User: The target is a DUF86 domain-containing protein from Enterococcus: MEQKDKFSLTNIVIIIDEIRETVTKLGNSFFSFENDSDYQKSVAFSLTQVGEMIRHNLSDELKEKYADISWDHYRLFRNDLVHAYNTIDLKEIWYFVQNDLKPLEEYIRYILVEEQGR

The starting antibody Fv, numbered sequentially along each chain, is: VH: EVQLVESGGGLVQPGGSLRLSCATSGYTSEADSTHWVRQAPGKGLEWVASIIPYDGDTNYNQRFKGRFTISLDKSKRTAYLQMNSLRAEDTAVYYCASTKWFYIEYWGQGTLVTVSS VL: DIQMTQSPSSLSASVGDRVTITCRASQSLYRLGKDFLHWYQQKPGKAPKVLISYASKLQSGVPSRFSGSGSGTDFTLTISSLQPEDFATYYCQHGLFSTFTFGQGTKVEIK

Modelled complex:
Amino acid sequence: MEQKDKFSLTNIVIIIDEIRETVTKLGNSFFSFENDSDYQKSVAFSLTQVGEMIRHNLSDELKEKYADISWDHYRLFRNDLVHAYNTIDLKEIWYFVQNDLKPLEEYIRYILVEEQGR
Amino acid sequence: EVQLVESGGGLVQPGGSLRLSCATSGYTSEADSTHWVRQAPGKGLEWVASIIPYDGDTNYNQRFKGRFTISLDKSKRTAYLQMNSLRAEDTAVYYCASTKWFYIEYWGQGTLVTVSS
Amino acid sequence: DIQMTQSPSSLSASVGDRVTITCRASQSLYRLGKDFLHWYQQKPGKAPKVLISYASKLQSGVPSRFSGSGSGTDFTLTISSLQPEDFATYYCQHGLFSTFTFGQGTKVEIK
Repeated sequence: MEQKDKFSLTNIVIIIDEIRETVTKLGNSFFSFENDSDYQKSVAFSLTQVGEMIRHNLSDELKEKYADISWDHYRLFRNDLVHAYNTIDLKEIWYFVQNDLKPLEEYIRYILVEEQGR
Repeated sequence: EVQLVESGGGLVQPGGSLRLSCATSGYTSEADSTHWVRQAPGKGLEWVASIIPYDGDTNYNQRFKGRFTISLDKSKRTAYLQMNSLRAEDTAVYYCASTKWFYIEYWGQGTLVTVSS
Repeated sequence: DIQMTQSPSSLSASVGDRVTITCRASQSLYRLGKDFLHWYQQKPGKAPKVLISYASKLQSGVPSRFSGSGSGTDFTLTISSLQPEDFATYYCQHGLFSTFTFGQGTKVEIK
């Protein structure tokens, strides 16, 4: 595994933890998220960082080897955030926060363990 | 290719204990979890427990109320299922199984446990 | 804590019939841009084998008459033209790293 891939995967985990801390501090409900623009901005910025790392920093070789998830799902999601900054669907963001964060972290841990043996 | 071979099944009285073994051969990684899945006669598949080698994390089906314990001896490449306080309803074929891609890819042949007086 | 319900519990069909089996999950199985729902076939006296992963991906060596569809909570296994070797029990399954859950199974019998 390239050193760039290891660095990016590790940083994605860090960003996921930051999102979880934000959810704990500001409220684990769509009502809290929908009614707090600072909450929305914090989560959107973090998700943009995750999308950037997936698009620019993870190698195509890694993505081809570990295709149990759709890496394009996150690349396209990041594109929507960048291009539709005032029309972002808050329900789509909240779905990601509620449904994808933990499984994504678990899959990244799986990749990091698999690649330890080189 | 990965091969899984269960052993330790047999006849046991209610209230007794039994330890099943699952020997693994072929290449495996510490990320590949080992599972026990059982099937009572004429019934469906029931997931029992799993263990992940890289951190020893275990998970259990709550139906067994702490009576079953999964463990792993990495040096012997052998997983175990310790079954205590056995009941007639625990009569089943017990499969050892291995995941590689978030679904079960490799299955053993199964070992029969019969709980009867 | 996801419950998996298959329908029907059993069915009788003739060789050449189109067979449809459904699986419903108590909550969405869509994660990470994929549906984490898998289909298995089990013949009498044998261990199960995986047919379809991630709702629709056909496993190596599985005939093209098998297909999977659906997303979220509702999934379908279809056999387009039933063959004699397809009389078996079929299971849906959900699992990530932490826990696994099987449907109760669907037995496909010869009519």

Advisor: All structures and outcomes here are computed predictions, untested by experiment.

User: Heavy Y54 rests against target V113, light Y30 contacts target H73 and Y95, and light L96 lies on target P103. Is any binding benefit predicted from heavy Y54E/light Y30K/light L96D?

Advisor: None. It's a large predicted liability, and the model cannot place the antibody reliably. Putting charges on three packing positions probably costs nonpolar contact, though no single replacement can be blamed.

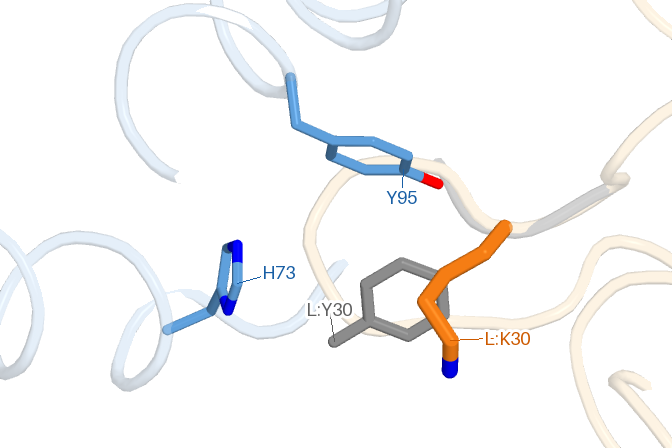
Light Y30K overlaid on the earlier pose near target H73 and Y95, with the old side chain gray, the new one orange and the target blue. These views use one predicted model apiece and draw its polar contacts as dashes; the discussion ignores those that don't recur across predictions.

User: Light R31 lies against target N99 and hydrogen-bonds to its backbone. True or false: compared with the starting design, light R31N changes predicted binding very little.

Advisor: False; predicted binding deteriorates sharply, with no dependable pose. This lone replacement shows that the position matters. Asparagine is probably too short to reproduce arginine's packing and hydrogen bond.

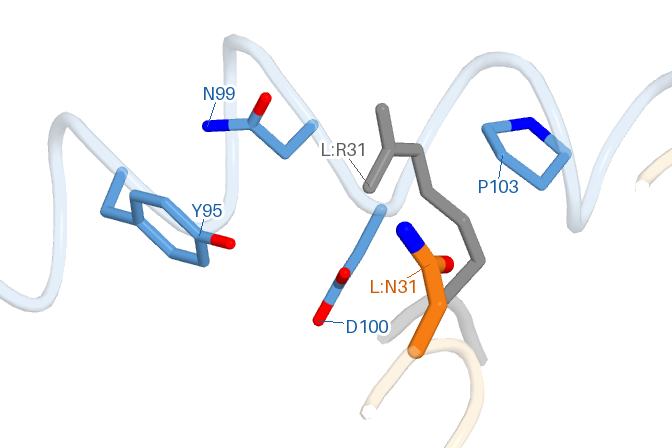
Light R31N with target Y95, N99, D100 and P103.

User: Heavy A31 sits against target Y110 and V113. Is predicted binding enhanced by heavy A31N?

Advisor: No, greatly diminished, and the docking becomes uncertain. Alanine's methyl group likely fits snugly against this nonpolar part of the helix, where a larger, polar amide is hard to accommodate.

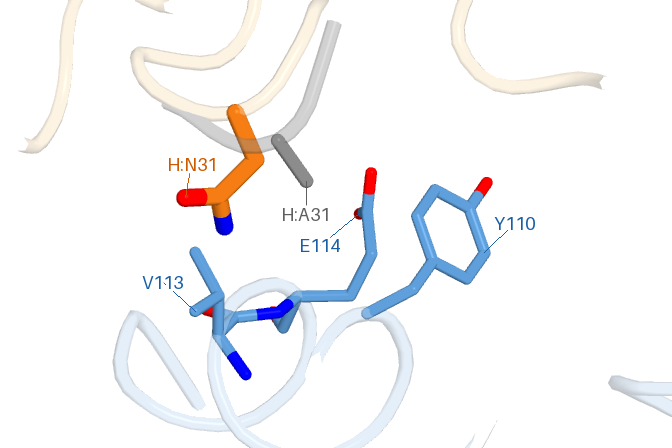
Heavy A31N overlaid on the earlier pose near target Y110, V113 and E114.

User: Heavy Y54 meets target V113, light Y30 meets target H73 and Y95, and light F97 leans on target E106. Any predicted benefit from heavy Y54S/light Y30E/light F97L?

Advisor: None. The design fares far worse in prediction and has no reliable pose. Three aromatic rings disappear together, so lost packing is plausible, but their shares cannot be separated.

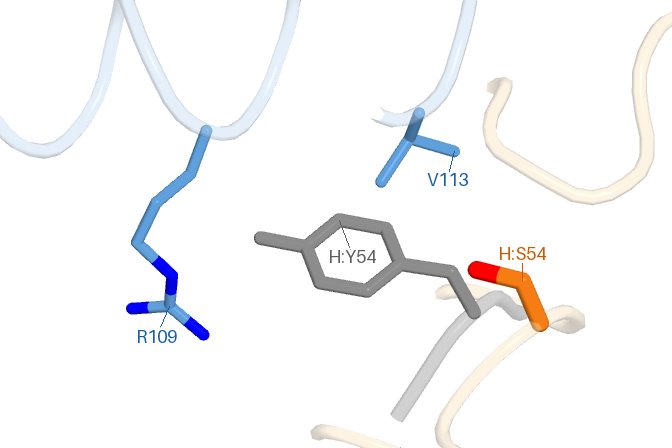
Heavy Y54S overlaid on the earlier pose near target R109 and V113.

User: Heavy D55, in CDR-H2, has no stable contact with the target. True or false: heavy D55N changes predicted binding very little.

Advisor: False; predicted binding improves, making this the best design so far. Heavy N55 makes no stable contact either, and light Y30 stops packing against target H73, so the contacts don't explain the gain. Shedding a negative charge may help on this acid-rich target.

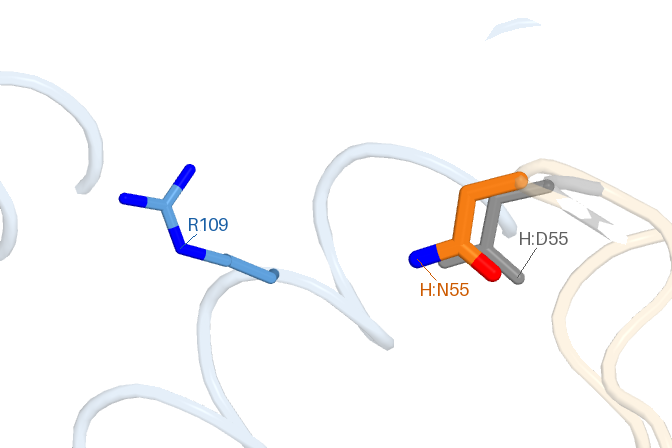
Heavy D55N with target R109.

User: Now we build on heavy D55N. Heavy K100 grazes target Y110, and heavy W101 lies against target D68, Y107 and Y110. Light L32 nestles among target I69, Y74, D100, P103 and L104, its backbone hydrogen-bonding to target S70 and D100. Is predicted binding enhanced by heavy K100E/heavy W101I/light L32P?

Advisor: No, greatly diminished, with no trustworthy pose. Proline cannot donate a backbone hydrogen bond, isoleucine covers less surface than tryptophan, and glutamate reverses a charge near target D68. Any of these could contribute.

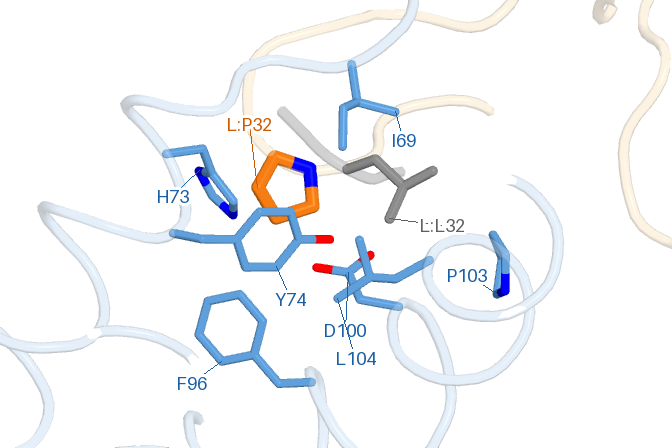
Light L32P overlaid on the earlier pose near target I69, Y74, D100, P103 and L104.

User: Next to light L32 in its pocket, light G33 brushes target S70 and H73. Light K34 hydrogen-bonds to the backbone of target A67 and lies along target D68 and I69. Any predicted benefit from light L32H/G33L/K34W?

Advisor: None. It's a severe predicted liability, and the placement is unresolved. Together, the replacements probably crowd this close-fitting stretch of CDR-L1 while putting a polar ring into a largely hydrophobic pocket.

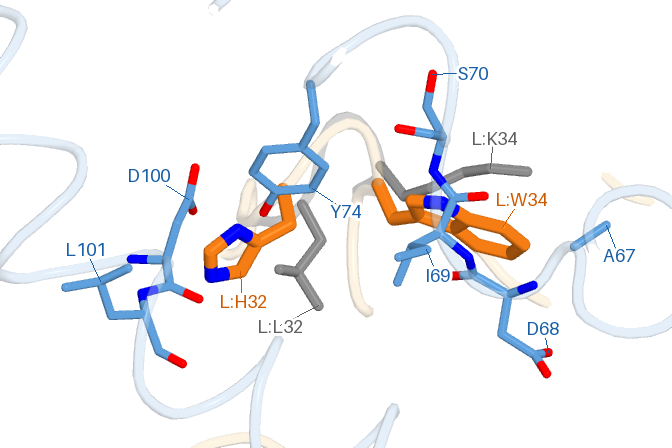
Light L32H/K34W overlaid on the earlier pose near target A67, D68, I69, S70 and D100.

User: Heavy Y27 skims target E114 and R118, light Y54 packs and hydrogen-bonds with target D68, and light S98 grazes target E106. True or false: compared with the best design so far, heavy Y27L/light Y54N/light S98D changes predicted binding very little.

Advisor: True, and the replacements are not kept. Heavy L27 and light D98 make no lasting contact, and light N54 only brushes target D68. Meanwhile, heavy F102, light L96 and light F97 settle against target D68, P103 and E106, respectively, which may offset the losses.

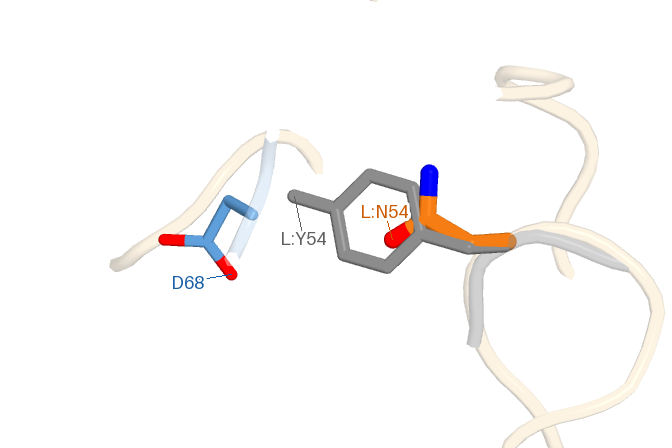
Light Y54N with target D68.

User: Heavy Y54 rests on target V113, while light G33 brushes target S70 and H73, and light S98 skims target E106. Is predicted binding enhanced by heavy Y54H/light G33E/light S98G?

Advisor: No, much diminished, and no reliable pose emerges. Glutamate may crowd the turn that light G33 makes beside the target, although this design doesn't isolate that effect.

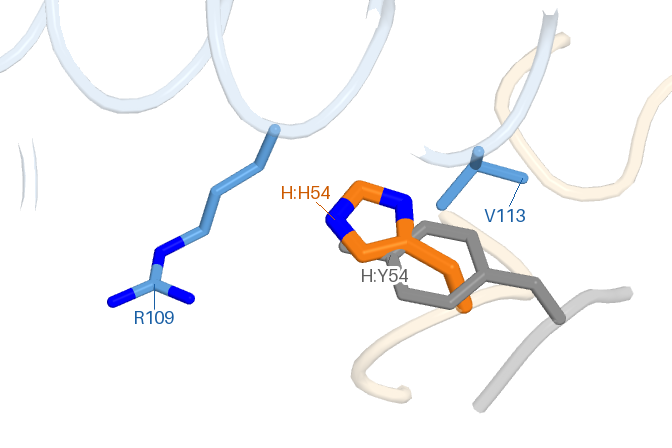
Heavy Y54H with target R109 and V113.

User: Heavy I52 and F102 have no stable target contacts in the best design so far, and heavy K100 just reaches target Y110. Any predicted benefit from heavy I52Q/K100N/F102K?

Advisor: No benefit, no harm in the prediction, so the design is set aside. Heavy K102 packs and forms a salt bridge with target D68, heavy N100 hydrogen-bonds through its backbone to target Y110, and heavy Q52 stays out of contact. Packing also appears at target E106 and E114, but light R31 loses its hydrogen bond to target N99. These changes may cancel.

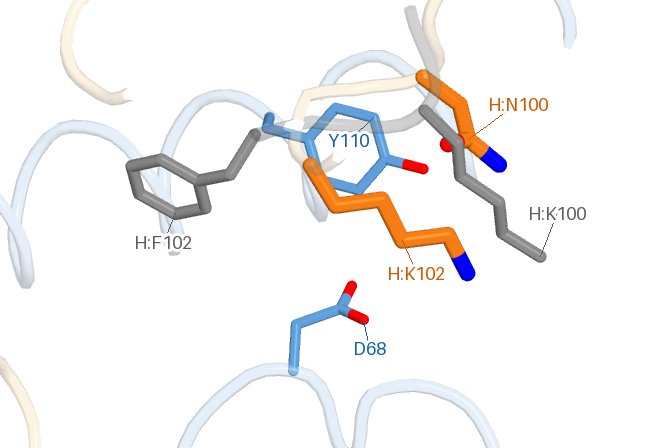
Heavy F102K/K100N with target D68 and Y110.

User: Heavy D32 hydrogen-bonds to target Y110 but sits near the like charge of target E114. Heavy T34 and Y103 make no lasting contact. True or false: heavy D32Y/T34M/Y103R changes predicted binding very little.

Advisor: True, so these aren't carried forward. Heavy Y32 only grazes target Y110, heavy R103 skims target D68, and heavy M34 remains uninvolved. Relieved repulsion and a new hydrogen bond from heavy Y27 to target E114 may balance the bond lost at target Y110.

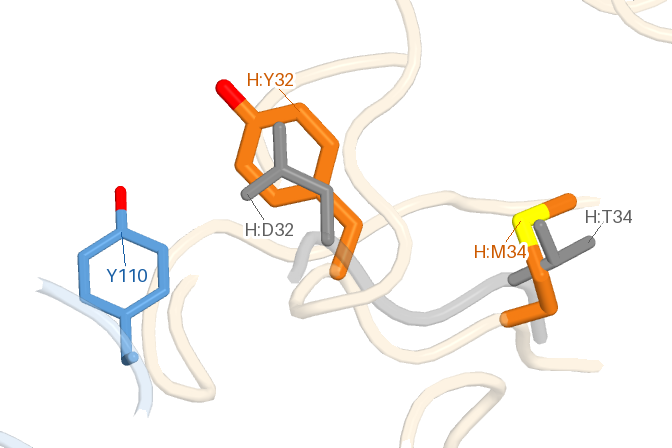
Heavy D32Y/T34M with target Y110.

User: Heavy Y27 brushes target E114 and R118, light R31 holds target N99, and light L32 fills the pocket by target I69 and L104. Is predicted binding enhanced by heavy Y27W/light R31Q/light L32H?

Advisor: No, greatly diminished, with the docking uncertain. The light-chain replacements are the likelier causes, since shortening light R31 was costly on its own and histidine is a poor chemical match for leucine's pocket.

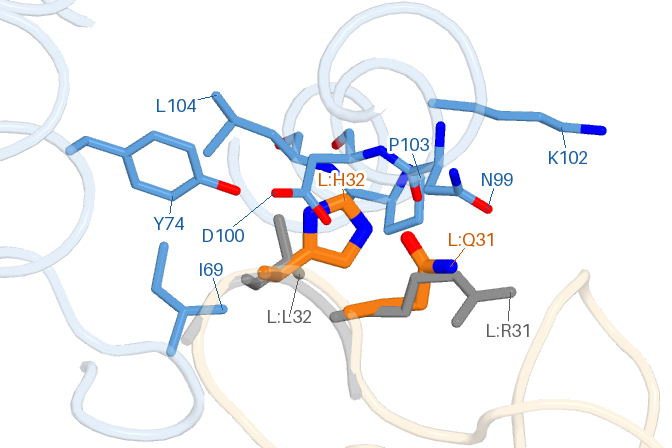
Light L32H/R31Q overlaid on the earlier pose near target I69, N99, D100, P103 and L104.

User: Heavy E30 grazes target V113, light R31 packs and hydrogen-bonds with target N99, and light G33 skims target S70 and H73. Any predicted benefit from heavy E30W/light R31T/light G33N?

Advisor: None. It's a large predicted liability despite new contacts. Light T31 hydrogen-bonds to target D100 and the N99 backbone and touches target P103. Heavy W30 meets target R118, light N33 meets target H73, and light L96 and F97 gain packing. However, light L32 loses both its packing and its backbone hydrogen bond with target D100, suggesting that a well-seated CDR-L1 matters more than added contacts.

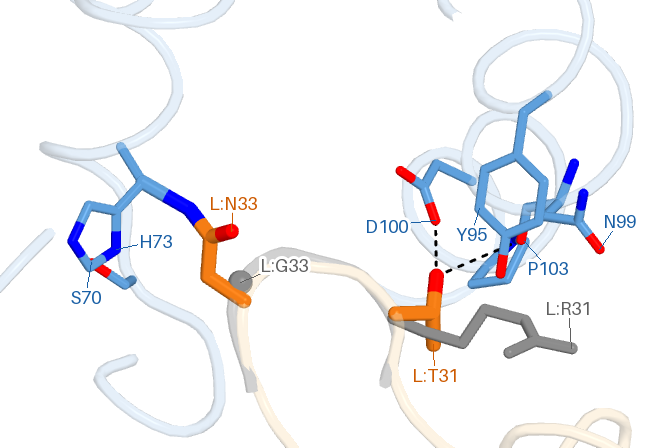
Light R31T/G33N with target S70, H73, N99, D100 and P103.

User: Heavy D32 hydrogen-bonds to target Y110 near E114, heavy K100 brushes target Y110, and light L32 occupies its pocket. True or false: heavy D32E/heavy K100L/light L32N changes predicted binding very little.

Advisor: False; predicted binding deteriorates steeply, leaving no dependable pose. Both heavy positions have changed before without overall harm, so suspicion falls on light N32. Asparagine is near leucine in size, but its amide probably sits badly among nonpolar neighbors.

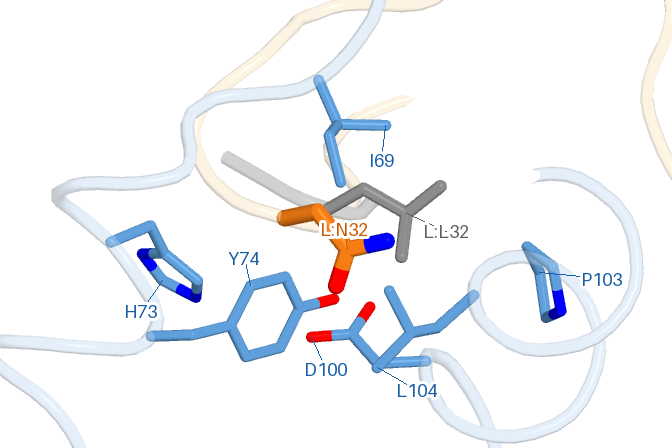
Light L32N overlaid on the earlier pose near target I69, Y74, D100, P103 and L104.

User: Heavy E30 skims target V113, heavy F102 has no stable contact, and the backbone of light Y30 hydrogen-bonds to target Y95. Is predicted binding enhanced by heavy E30D/heavy F102K/light Y30F?

Advisor: Yes, enhanced, and this becomes the best design so far. Heavy K102 forms a salt bridge with target E106. Light F30 packs against target H73 and keeps the backbone bond, which needs no hydroxyl, while heavy D30 still only skims target V113. The charge pairing and ring packing may both help, but heavy F102K also appeared in a neutral design and cannot take sole credit.

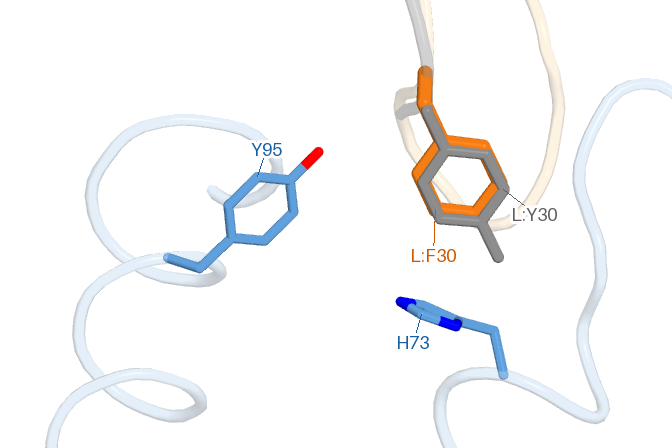
Light Y30F with target H73 and Y95.

User: In that new design, heavy S29 hydrogen-bonds to target E114, heavy D30 grazes target V113, and heavy Y54 rests on that valine. Any predicted benefit from heavy S29R/D30Q/Y54H?

Advisor: Yes, a predicted benefit, so all three join the best design so far. Heavy Q30 packs against target V113, hydrogen-bonds to its backbone, and uses its own backbone to bond with target E114. Heavy R29 lies against target E114, and heavy D32 is no longer close to that like charge. A less acidic CDR-H1 plausibly suits this helix end. Heavy H54 keeps the contact with target V113, so its earlier poor showing probably reflected the accompanying replacements.

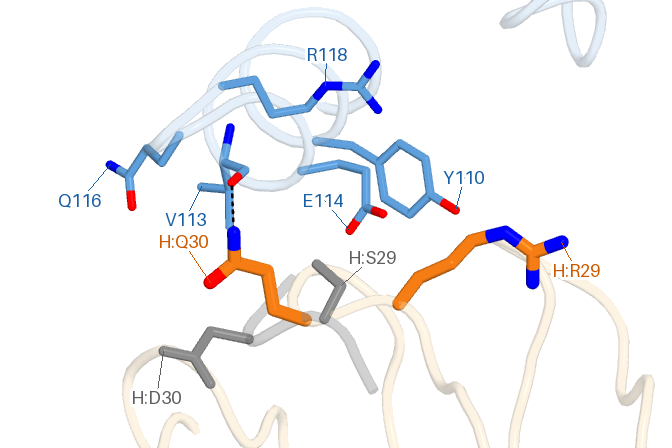
Heavy D30Q/S29R with target Y110, V113, E114, Q116 and R118.

User: Heavy Q30 now engages target V113 and E114, light L32 fills its pocket, and light Y54 packs and hydrogen-bonds with target D68. True or false: heavy Q30T/light L32Y/light Y54G changes predicted binding very little.

Advisor: False; predicted binding deteriorates greatly, and the antibody has no reliable placement. Tyrosine may overfill the pocket, threonine lacks glutamine's reach, and glycine gives up the side chain facing target D68. Their individual costs are unknown.

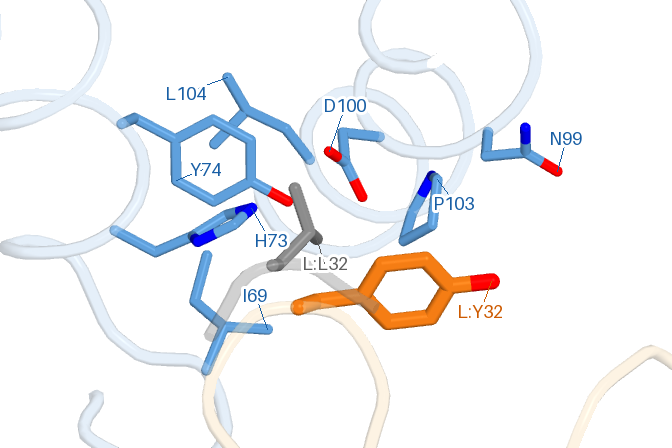
Light L32Y with target I69, Y74, D100, P103 and L104.

User: Which design is best overall?

Advisor: The one carrying heavy S29R/E30Q/Y54H/D55N/F102K and light Y30F relative to the start. Its predicted binding is far better, and its interface is modelled with confidence.

Its sequence is: VH: EVQLVESGGGLVQPGGSLRLSCATSGYTRQADSTHWVRQAPGKGLEWVASIIPHNGDTNYNQRFKGRFTISLDKSKRTAYLQMNSLRAEDTAVYYCASTKWKYIEYWGQGTLVTVSS VL: DIQMTQSPSSLSASVGDRVTITCRASQSLFRLGKDFLHWYQQKPGKAPKVLISYASKLQSGVPSRFSGSGSGTDFTLTISSLQPEDFATYYCQHGLFSTFTFGQGTKVEIK

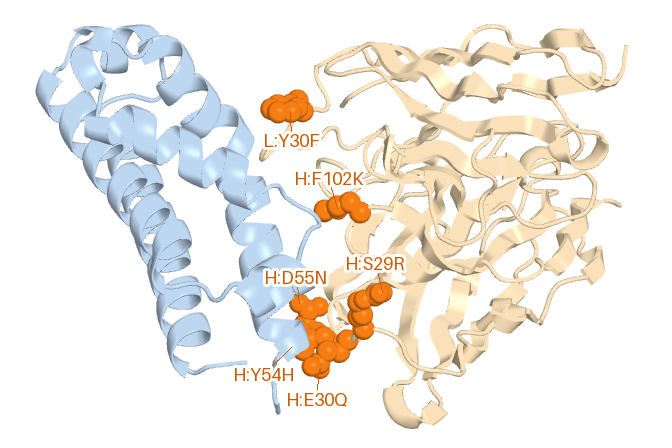
The final complex, with the target pale blue, the binder pale orange and side chains that differ from the start as orange spheres.

User: What does this target want from a binder?

Advisor: The predictions favor an intact CDR-L1: an aromatic ring at light 30 against target H73, arginine at light 31 reaching target N99, and leucine at light 32 among target I69, P103 and L104. Glycine and lysine follow at light 33 and 34, beside the target's A67 to S70 loop. Every design altering light 32 or 33 fared far worse, though always with other replacements present.

On the heavy chain, they favor small, nonpolar A31 against target Y110 and V113, and the broad ring of W101 across target Y107 and Y110. Positive or neutral polar side chains appear to suit the surrounding acids: heavy K100 pairs with target D68, heavy K102 with target E106, and heavy R29 and Q30 meet target E114. Neutral asparagine is preferred to aspartate at heavy 55.

The predictions argue against shortening light R31, putting polar or bulky residues in the leucine pocket, crowding heavy A31, and gaining peripheral contacts at the expense of CDR-L1's fit.